The target was a DNA ligase from an Actinomycetes bacterium, possibly a single domain of it: MTEDKPAHEGEQLFTGLTFVLTGTLVDMTRADATALIEALGGKVSGSVSKKTSYVVAGAEAGSKLEKARQLGVAILTEDQFKELAKK

The starting antibody Fv, numbered sequentially along each of VH and VL, was: VH: QVQLVQSGAEVKKPGASVKVSCKASGYSVIFYKISWVRQAPGQGIEWMGWIEPFNGQTNYAQKVQGRVTMTTDRSTSTAYMDLRSLRSDDTAVYYCARDLLITDPSLEDLYGLAVWGQGTTVTVSS VL: DVVMTQSPLSLPVTLGQPASISCRSSQSVLADDGDNYLNWFQQRPGQSPRRLIYKASNRSSGVPDRFSGSGSGTDFTLKISRVEAEDVGFYYCMQDLYATPTFGGGTKVEIK

Computed backbone of the complex, before any changes:
Amino acid sequence: MTEDKPAHEGEQLFTGLTFVLTGTLVDMTRADATALIEALGGKVSGSVSKKTSYVVAGAEAGSKLEKARQLGVAILTEDQFKELAKK
Amino acid sequence: QVQLVQSGAEVKKPGASVKVSCKASGYSVIFYKISWVRQAPGQGIEWMGWIEPFNGQTNYAQKVQGRVTMTTDRSTSTAYMDLRSLRSDDTAVYYCARDLLITDPSLEDLYGLAVWGQGTTVTVSS
Amino acid sequence: DVVMTQSPLSLPVTLGQPASISCRSSQSVLADDGDNYLNWFQQRPGQSPRRLIYKASNRSSGVPDRFSGSGSGTDFTLKISRVEAEDVGFYYCMQDLYATPTFGGGTKVEIK
Repeated sequence: MTEDKPAHEGEQLFTGLTFVLTGTLVDMTRADATALIEALGGKVSGSVSKKTSYVVAGAEAGSKLEKARQLGVAILTEDQFKELAKK
Repeated sequence: QVQLVQSGAEVKKPGASVKVSCKASGYSVIFYKISWVRQAPGQGIEWMGWIEPFNGQTNYAQKVQGRVTMTTDRSTSTAYMDLRSLRSDDTAVYYCARDLLITDPSLEDLYGLAVWGQGTTVTVSS
Repeated sequence: DVVMTQSPLSLPVTLGQPASISCRSSQSVLADDGDNYLNWFQQRPGQSPRRLIYKASNRSSGVPDRFSGSGSGTDFTLKISRVEAEDVGFYYCMQDLYATPTFGGGTKVEIK
């Protein structure tokens, strides 16, 4: 085994994480959430895959939420996402 | 160096509970899920569930749904698996194994339960 | 749940000879991203499982090149080109594409 810890040494909080946003968020737009994720070093993808780190699910989340359940991708509420973004 | 170190062997009577710990070192636990699997003597490997350590989300195998609780303590980097209402067919070696959340091409060899604990033997007998 | 079927269940081999283990899944484990989420594990007597192969054909770090994996979709093969004494033990395939990872029943490799 050659891997050790992921690089996290004062780097951005979401480095290495891929998010999918689905549904309608209450406290921010999806554009705001995307900007926040990217400012913290993360990536936003338009579709859910096995390589997705988190799906952030707002109100009326549809087929992306079902895909996350099918593939076992972790699902965050908007509040849980905000808590994750605080460090 | 990444390690998962589990608690010691347990002998239990039917109807009791067991709580196995899995202490992680050498990585940030917030970006990984912990899976639990078990292997009865002379048998194959059965997945029991995973826990996501940030929000505590779990996914349990149907066979143990209702009898298992998985938790984490981020302050000690420790995951726990609590199995209740033990039966003799719960006798097994229990393993924790790490599952990667990070999308990083340089870490592709960390997917698929690449890092395992040493195992914890749980014996359920009257 | 995806059923993983291994064959053979017992594989007696002569030292230095090749060995081949088959794994078939009841559903395709080829994901939309083009990867097959199929892993192979070795479990030596008294030890934790050790991953040999990930994503069908990639050797894990530290795994000798006599181990190779192949296949796609529903049919997969683990090969040992020249069996050594230390290769004795059980071998398991596992899919982790879907929410519930599932293992094959295992193949016992032993020296005859």

All structures and effects on binding described here were computed predictions, plausible but not measured.

The first step, VH Gly26→Arg + VH Tyr32→Phe + VH Ile102→Leu, probably made no real difference to predicted affinity. VH Ile102, in CDR-H3, had rested against target Pro6 and Gly16, and the leucine lay against Gly16 and Leu17 instead, a similar nonpolar contact. Neither new CDR-H1 residue engaged the target steadily. The starting design remained the current lead.

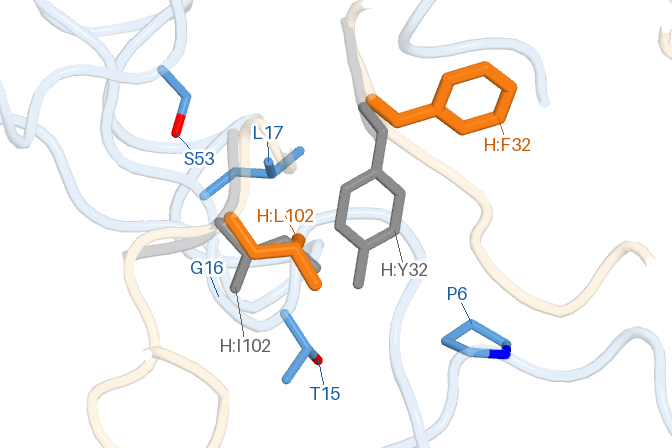
VH Ile102→Leu + VH Tyr32→Phe, with old side chains in gray, new ones in orange, and target Pro6, Gly16 and Leu17 in blue. The close-ups each come from a single predicted structure, whose polar contacts are dashed; a bond that most other predictions lack is treated as absent in the text.

The predicted outcome of VH Phe31→Trp + VL Ala99→Gly was no real change in binding. In CDR-H1, the larger ring traded target Leu17 for Lys5 and Glu9. In CDR-L3, glycine kept alanine's hydrogen bond with target Gln70, which joined the two backbones and needed no side chain. Neither swap was kept.

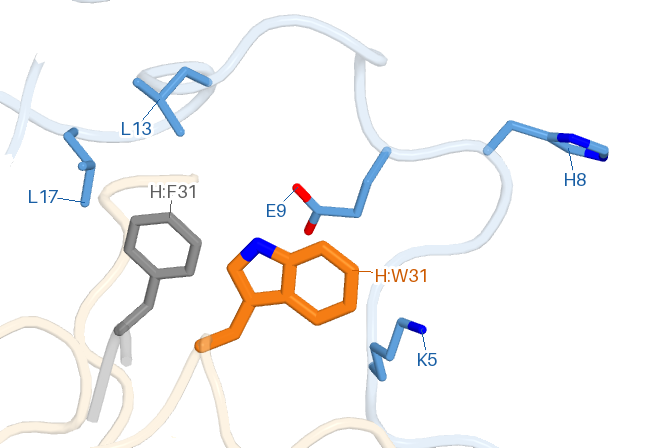
VH Phe31→Trp, with target Lys5, Glu9 and Leu17.

In the VH Leu107→Tyr + VH Val115→Asn variant, the modelled hold on the target was essentially unchanged. VH Leu107 had leaned on target Pro6, whereas tyrosine only grazed Pro6 and Ala7, suggesting that this CDR-H3 contact mattered little. VH position 115 had no lasting contact in either form. The current lead stood.

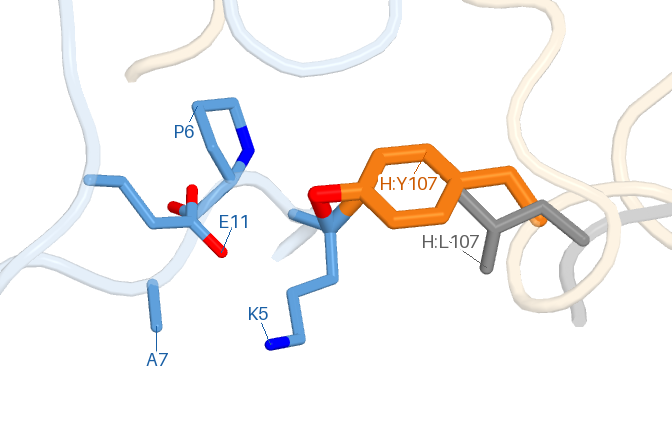
VH Leu107→Tyr, with target Pro6 and Ala7.

What VH Pro105→Leu + VL Leu97→Ala did to predicted binding was strengthen it. The local contacts did not explain the gain. Neither residue at VH position 105 engaged the target steadily, and the CDR-L3 alanine gave up a backbone hydrogen bond to target Lys50 and most of the packing against Leu71. Elsewhere, VH Phe31 and VH Leu101 settled against target Tyr54. Removing proline may have let CDR-H3 relax, but neither swap was tested alone. Both entered the current lead.

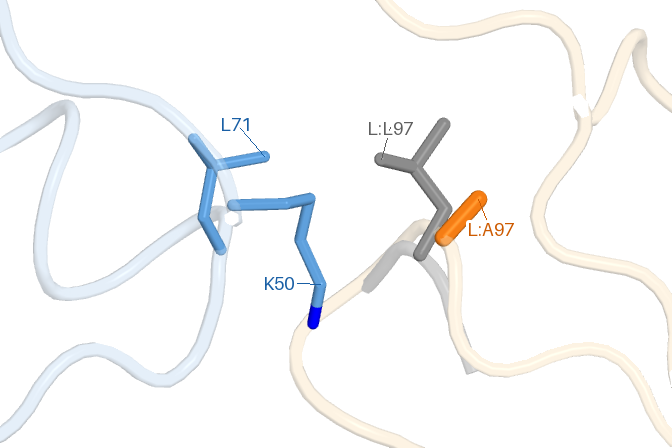
VL Leu97→Ala, with target Lys50 and Leu71.

The prediction for VH Glu52→Met was a probable gain in affinity. The CDR-H2 glutamate had touched and hydrogen-bonded to target Tyr54, while methionine lay against target Ala74. The VH Ile30 backbone now bonded to that tyrosine, the same isoleucine met target Leu84, and framework VH Arg74 formed a salt bridge with target Glu83. A flexible, uncharged side chain plausibly suited this largely nonpolar patch better than a carboxylate, which is costly to withdraw from water. The swap was carried forward.

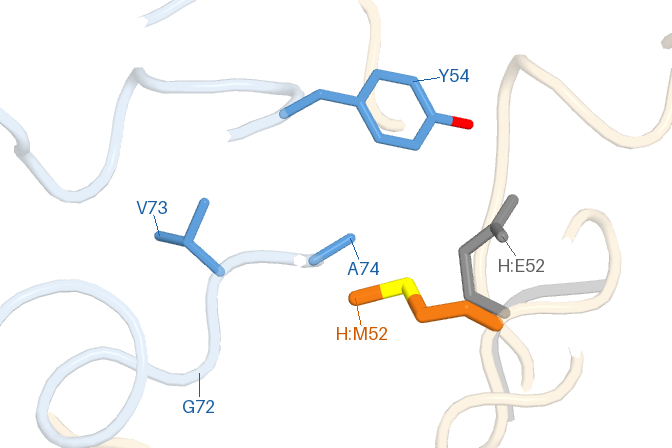
VH Glu52→Met, with target Tyr54 and Ala74.

The computed outcome of VH Leu105→Phe + VH Leu107→Phe + VL Tyr37→Asn was a large loss of binding. VH Leu105 had by now come to rest on target Gly16, a contact that phenylalanine lacked, and VH position 107 remained marginal. In CDR-L1, asparagine scarcely reached target Lys50, which the tyrosine ring had supported. The whole pose shifted, so added bulk in CDR-H3 and the missing ring were both possible causes. The swaps were discarded.

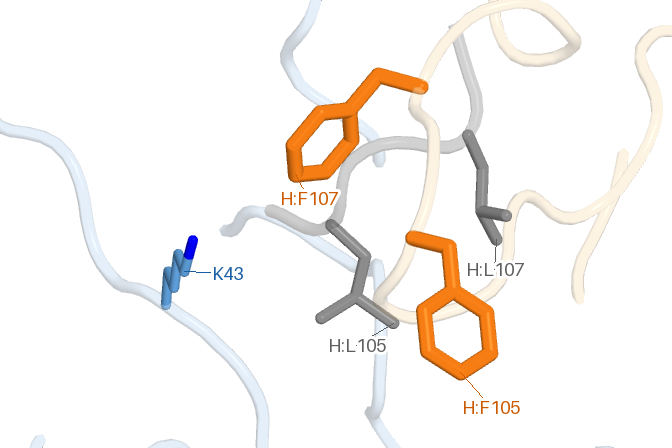
VH Leu105→Phe + VH Leu107→Phe, with target Lys43 and the old binder laid onto the new pose.

In the VH Phe31→Lys + VH Glu108→Pro variant, the predicted hold on the target was weaker. Lysine retained the contact with target Leu17 and added a salt bridge to Glu11 and hydrogen bonds to the backbone of Gln12, Leu13 and Thr15. VH position 108, in CDR-H3, had no steady contact before or after, but VH Trp50 and VH Asn55 lost contacts in CDR-H2. Such losses may have outweighed the new bonds, and the pair was dropped.

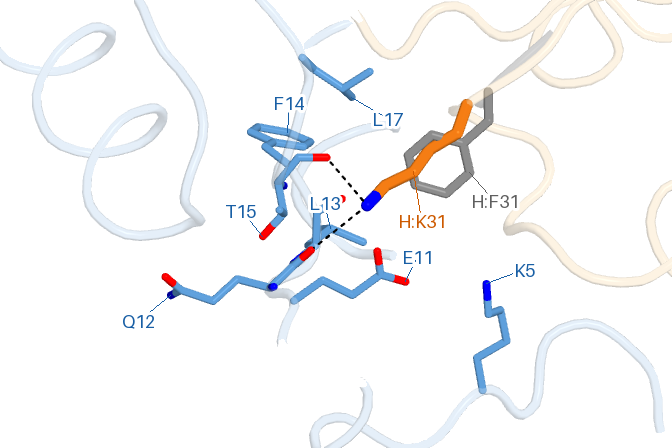
VH Phe31→Lys, with target Glu11, Gln12, Leu13, Thr15 and Leu17.

The effect of VH Arg98→Asn + VL Asp32→Ser was to weaken modelled binding sharply. Serine removed the CDR-L1 salt bridge to target Lys67, the most direct explanation. VH position 98 had no stable target contact in either form, although an arginine at the base of CDR-H3 often supports that loop, so its loss could also have contributed. Neither swap was retained.

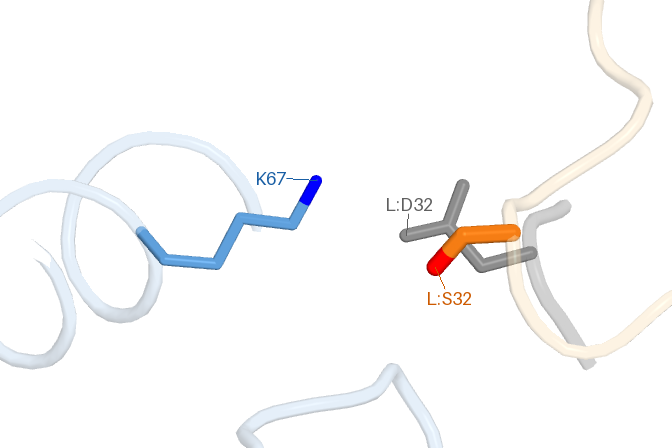
VL Asp32→Ser, with target Lys67.

The prediction for VH Glu108→Pro alone was a large loss in affinity. Neither residue held the target, yet VH Ile30 lost its contacts with target Tyr54 and Leu84, and VH Asn55 left target Leu76. Proline may have acted indirectly by constraining the CDR-H3 backbone, and it was rejected. The milder loss when VH Lys31 accompanied it suggested that the lysine had been helpful.

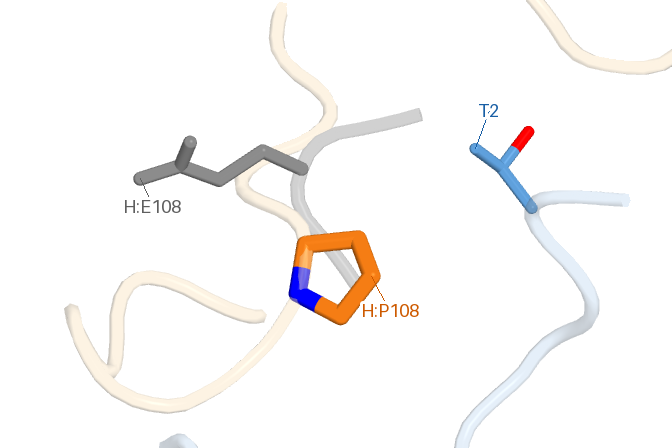
VH Glu108→Pro, with target Thr2 and the old binder laid onto the new pose.

The predicted outcome of VH Tyr27→Asp + VH Phe31→Lys + VH Leu110→Asn was a gain in binding. Lysine replaced packing against target Leu17 with a salt bridge to Glu11 and a hydrogen bond to the Thr15 backbone, and neighbouring VH Ile30 nestled against target Leu13 and Phe14. VH position 27 lost its contact with target Asp4, while VH position 110 had no steady partner either way. Lysine seemed the likeliest contributor, though this step did not isolate it. All three swaps joined the current lead.

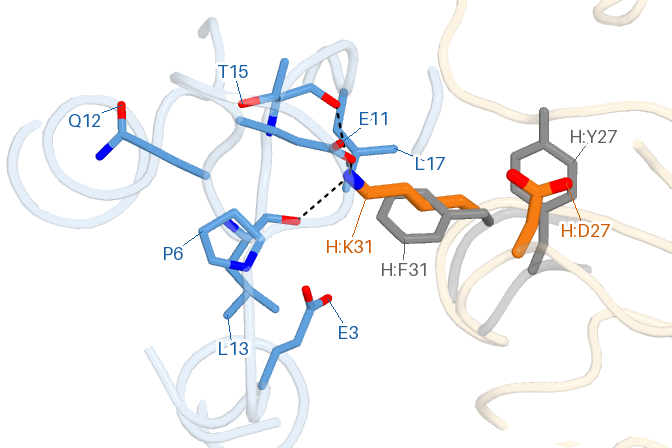
VH Tyr27→Asp + VH Phe31→Lys, with target Glu11, Leu13, Thr15 and Leu17.

In the VH Leu101→Thr variant, the computed hold on the target was weaker. This CDR-H3 leucine had lain against target Tyr54 and bonded through its backbone to target Ser53. Threonine did neither, and VH Ile30 also lost contacts. The shorter, more polar side chain presumably could not fill the space beside the aromatic ring, and leucine stayed.

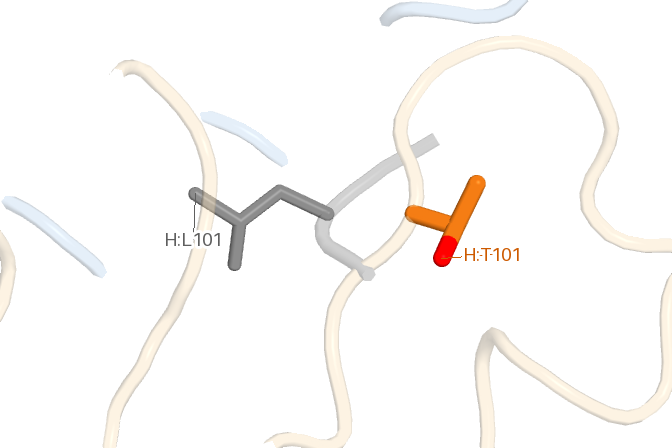
VH Leu101→Thr, with the old binder laid onto the new pose and no target residue near enough to draw.

What VL Asp32→Gly + VL Asp33→Gln did to predicted binding was weaken it greatly. The aspartates had supplied the salt bridge to target Lys67 and a contact with target Lys51, respectively. The variant could not be placed reliably on the target, so its contacts were unknown. Removing negative charge opposite these lysines was a plausible cause, and the current lead was unchanged.

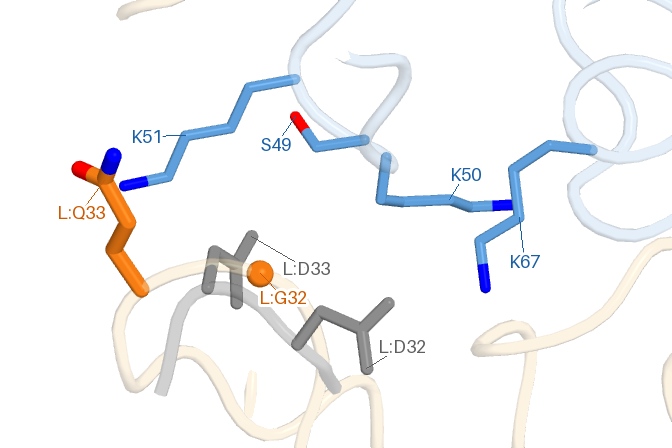
VL Asp32→Gly + VL Asp33→Gln, with target Lys50, Lys51 and Lys67.

VH Lys31→Leu read as a probable loss in predicted affinity. Leucine found nonpolar contacts with target Tyr54 and Leu84 but could not keep the bonds to Glu11 and Thr15, and VH Ile30 came away from target Leu13, Phe14 and Tyr54. Packing alone apparently did not make up for the polar bonds, so lysine was retained.

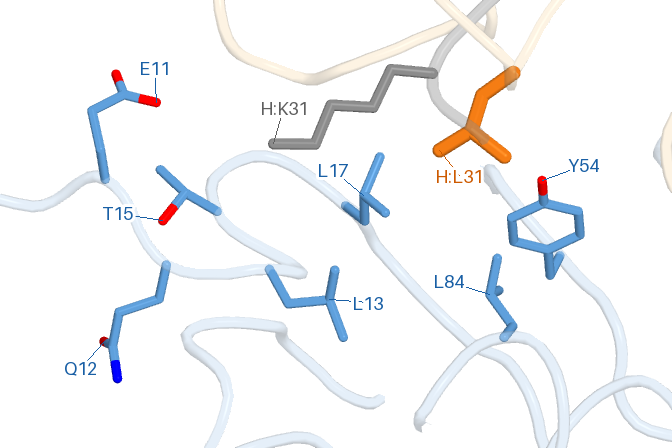
VH Lys31→Leu, with target Glu11, Thr15, Tyr54 and Leu84.

The modelled outcome of VH Phe54→Gln + VH Asn55→Val + VL Tyr98→Asn was a loss of binding. The CDR-H2 phenylalanine had covered target Leu76, Gln80, Glu83 and Leu84, whereas glutamine made only glancing contacts. Valine still touched target Leu76 but lacked asparagine's hydrogen bonds to Gln80 and the Ile75 backbone. VL position 98 remained peripheral, which pointed to the CDR-H2 swaps without separating them. None was kept.

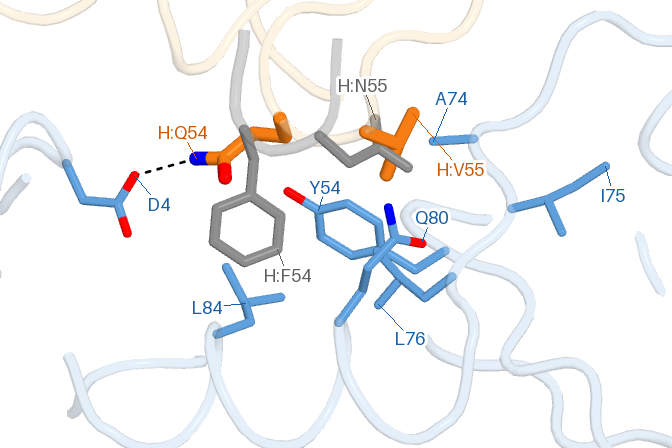
VH Phe54→Gln + VH Asn55→Val, with target Ile75, Leu76, Gln80 and Leu84.

In the VH Ser28→Tyr + VH Tyr111→Asn + VL Ala99→Gly variant, the expected hold on the target was weaker. VH Tyr28 gained only a faint contact with target Asp4, VH Asn111 lost faint ones with target Lys50 and Lys51, and VL Gly99 preserved the backbone bond to target Gln70. These small changes explained little, although VH Asn55 also let go of target Leu76 and Gln80. The variant was set aside.

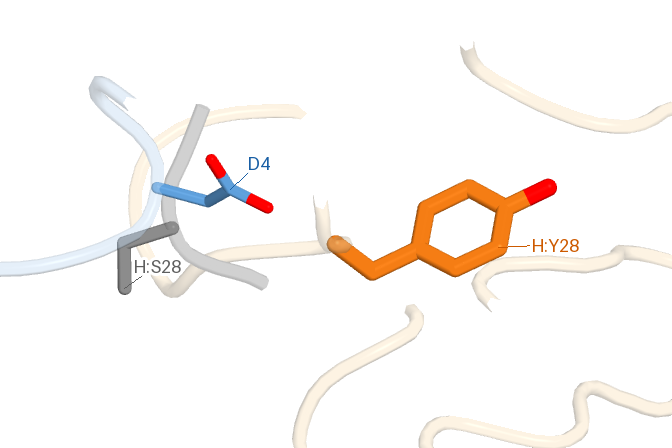
VH Ser28→Tyr, with target Asp4 and the old binder laid onto the new pose.

The effect of VH Lys31→Tyr was to leave predicted binding about as it was. Tyrosine gave up the bonds to target Glu11 and Thr15, but lay against Leu17, Tyr54 and Leu84 and hydrogen-bonded to the Leu13 backbone. VH Ile30 lost the same contacts as with VH Leu31, so the broader packing and the hydrogen bond may explain why tyrosine fared better than leucine. Lysine remained in the current lead.

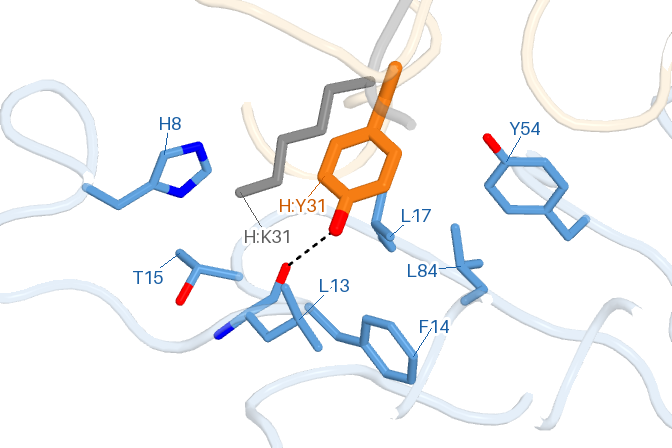
VH Lys31→Tyr, with target Leu13, Leu17, Tyr54 and Leu84.

The prediction for VH Asp104→Thr was a probable loss in affinity. Threonine preserved the CDR-H3 backbone bond and packing with target Gly16, but merely touched target Lys43, where aspartate had formed a salt bridge. The negative charge therefore appeared to matter, and aspartate was kept.

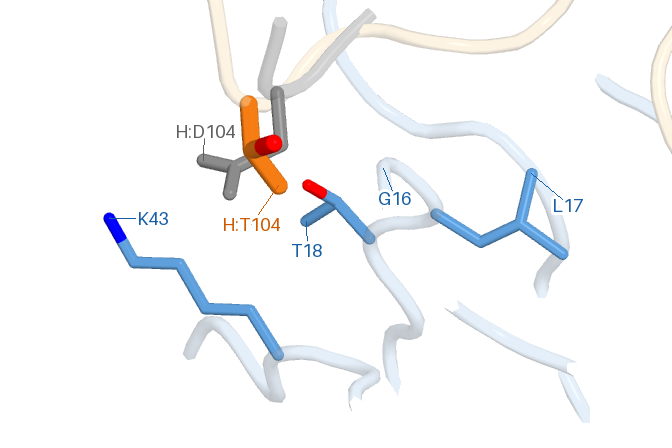
VH Asp104→Thr, with target Gly16 and Lys43.

The best design overall carried VH Tyr27→Asp + VH Phe31→Lys + VH Glu52→Met + VH Pro105→Leu + VH Leu110→Asn + VL Leu97→Ala. It was predicted to bind far better than the starting design, and its interface was modelled with confidence.

Its sequence was: VH: QVQLVQSGAEVKKPGASVKVSCKASGDSVIKYKISWVRQAPGQGIEWMGWIMPFNGQTNYAQKVQGRVTMTTDRSTSTAYMDLRSLRSDDTAVYYCARDLLITDLSLEDNYGLAVWGQGTTVTVSS VL: DVVMTQSPLSLPVTLGQPASISCRSSQSVLADDGDNYLNWFQQRPGQSPRRLIYKASNRSSGVPDRFSGSGSGTDFTLKISRVEAEDVGFYYCMQDAYATPTFGGGTKVEIK

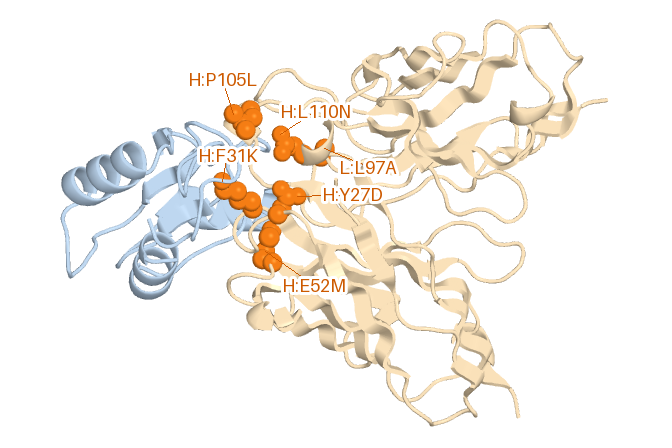
The whole final complex, with the target in pale blue, the binder in pale orange, and side chains that differ from the start as orange spheres.

Taken together, the predictions favored nonpolar side chains against the target surface formed by Tyr54, Ala74, Leu76 and Leu84. VH Ile30, VH Met52, VH Phe54 and VH Leu101 covered it, with VH Asn55 adding hydrogen bonds alongside. Single swaps supported methionine over glutamate at VH position 52 and leucine over threonine at VH position 101. At VH position 31, they favored a side chain able to hydrogen-bond to the target loop from Glu11 to Thr15, with lysine and tyrosine serving about equally.

Opposite the target's lysines, the predictions favored acidic residues: VH Asp104 for target Lys43 and, on the evidence of combined swaps only, VL Asp32 for target Lys67. VL Asp33 and VL Asp35 met target Lys51, and the ring of VL Tyr37 lay against target Lys50. Backbone bonds from VH Thr103 and VH Asp104 to target Gly16, and from VL Ala99 to target Gln70, further tied the loops down. The predictions disfavored neutralizing the tested aspartates and placing proline at VH position 108, as well as combinations that replaced VH Phe54 or VL Tyr37 with smaller polar residues.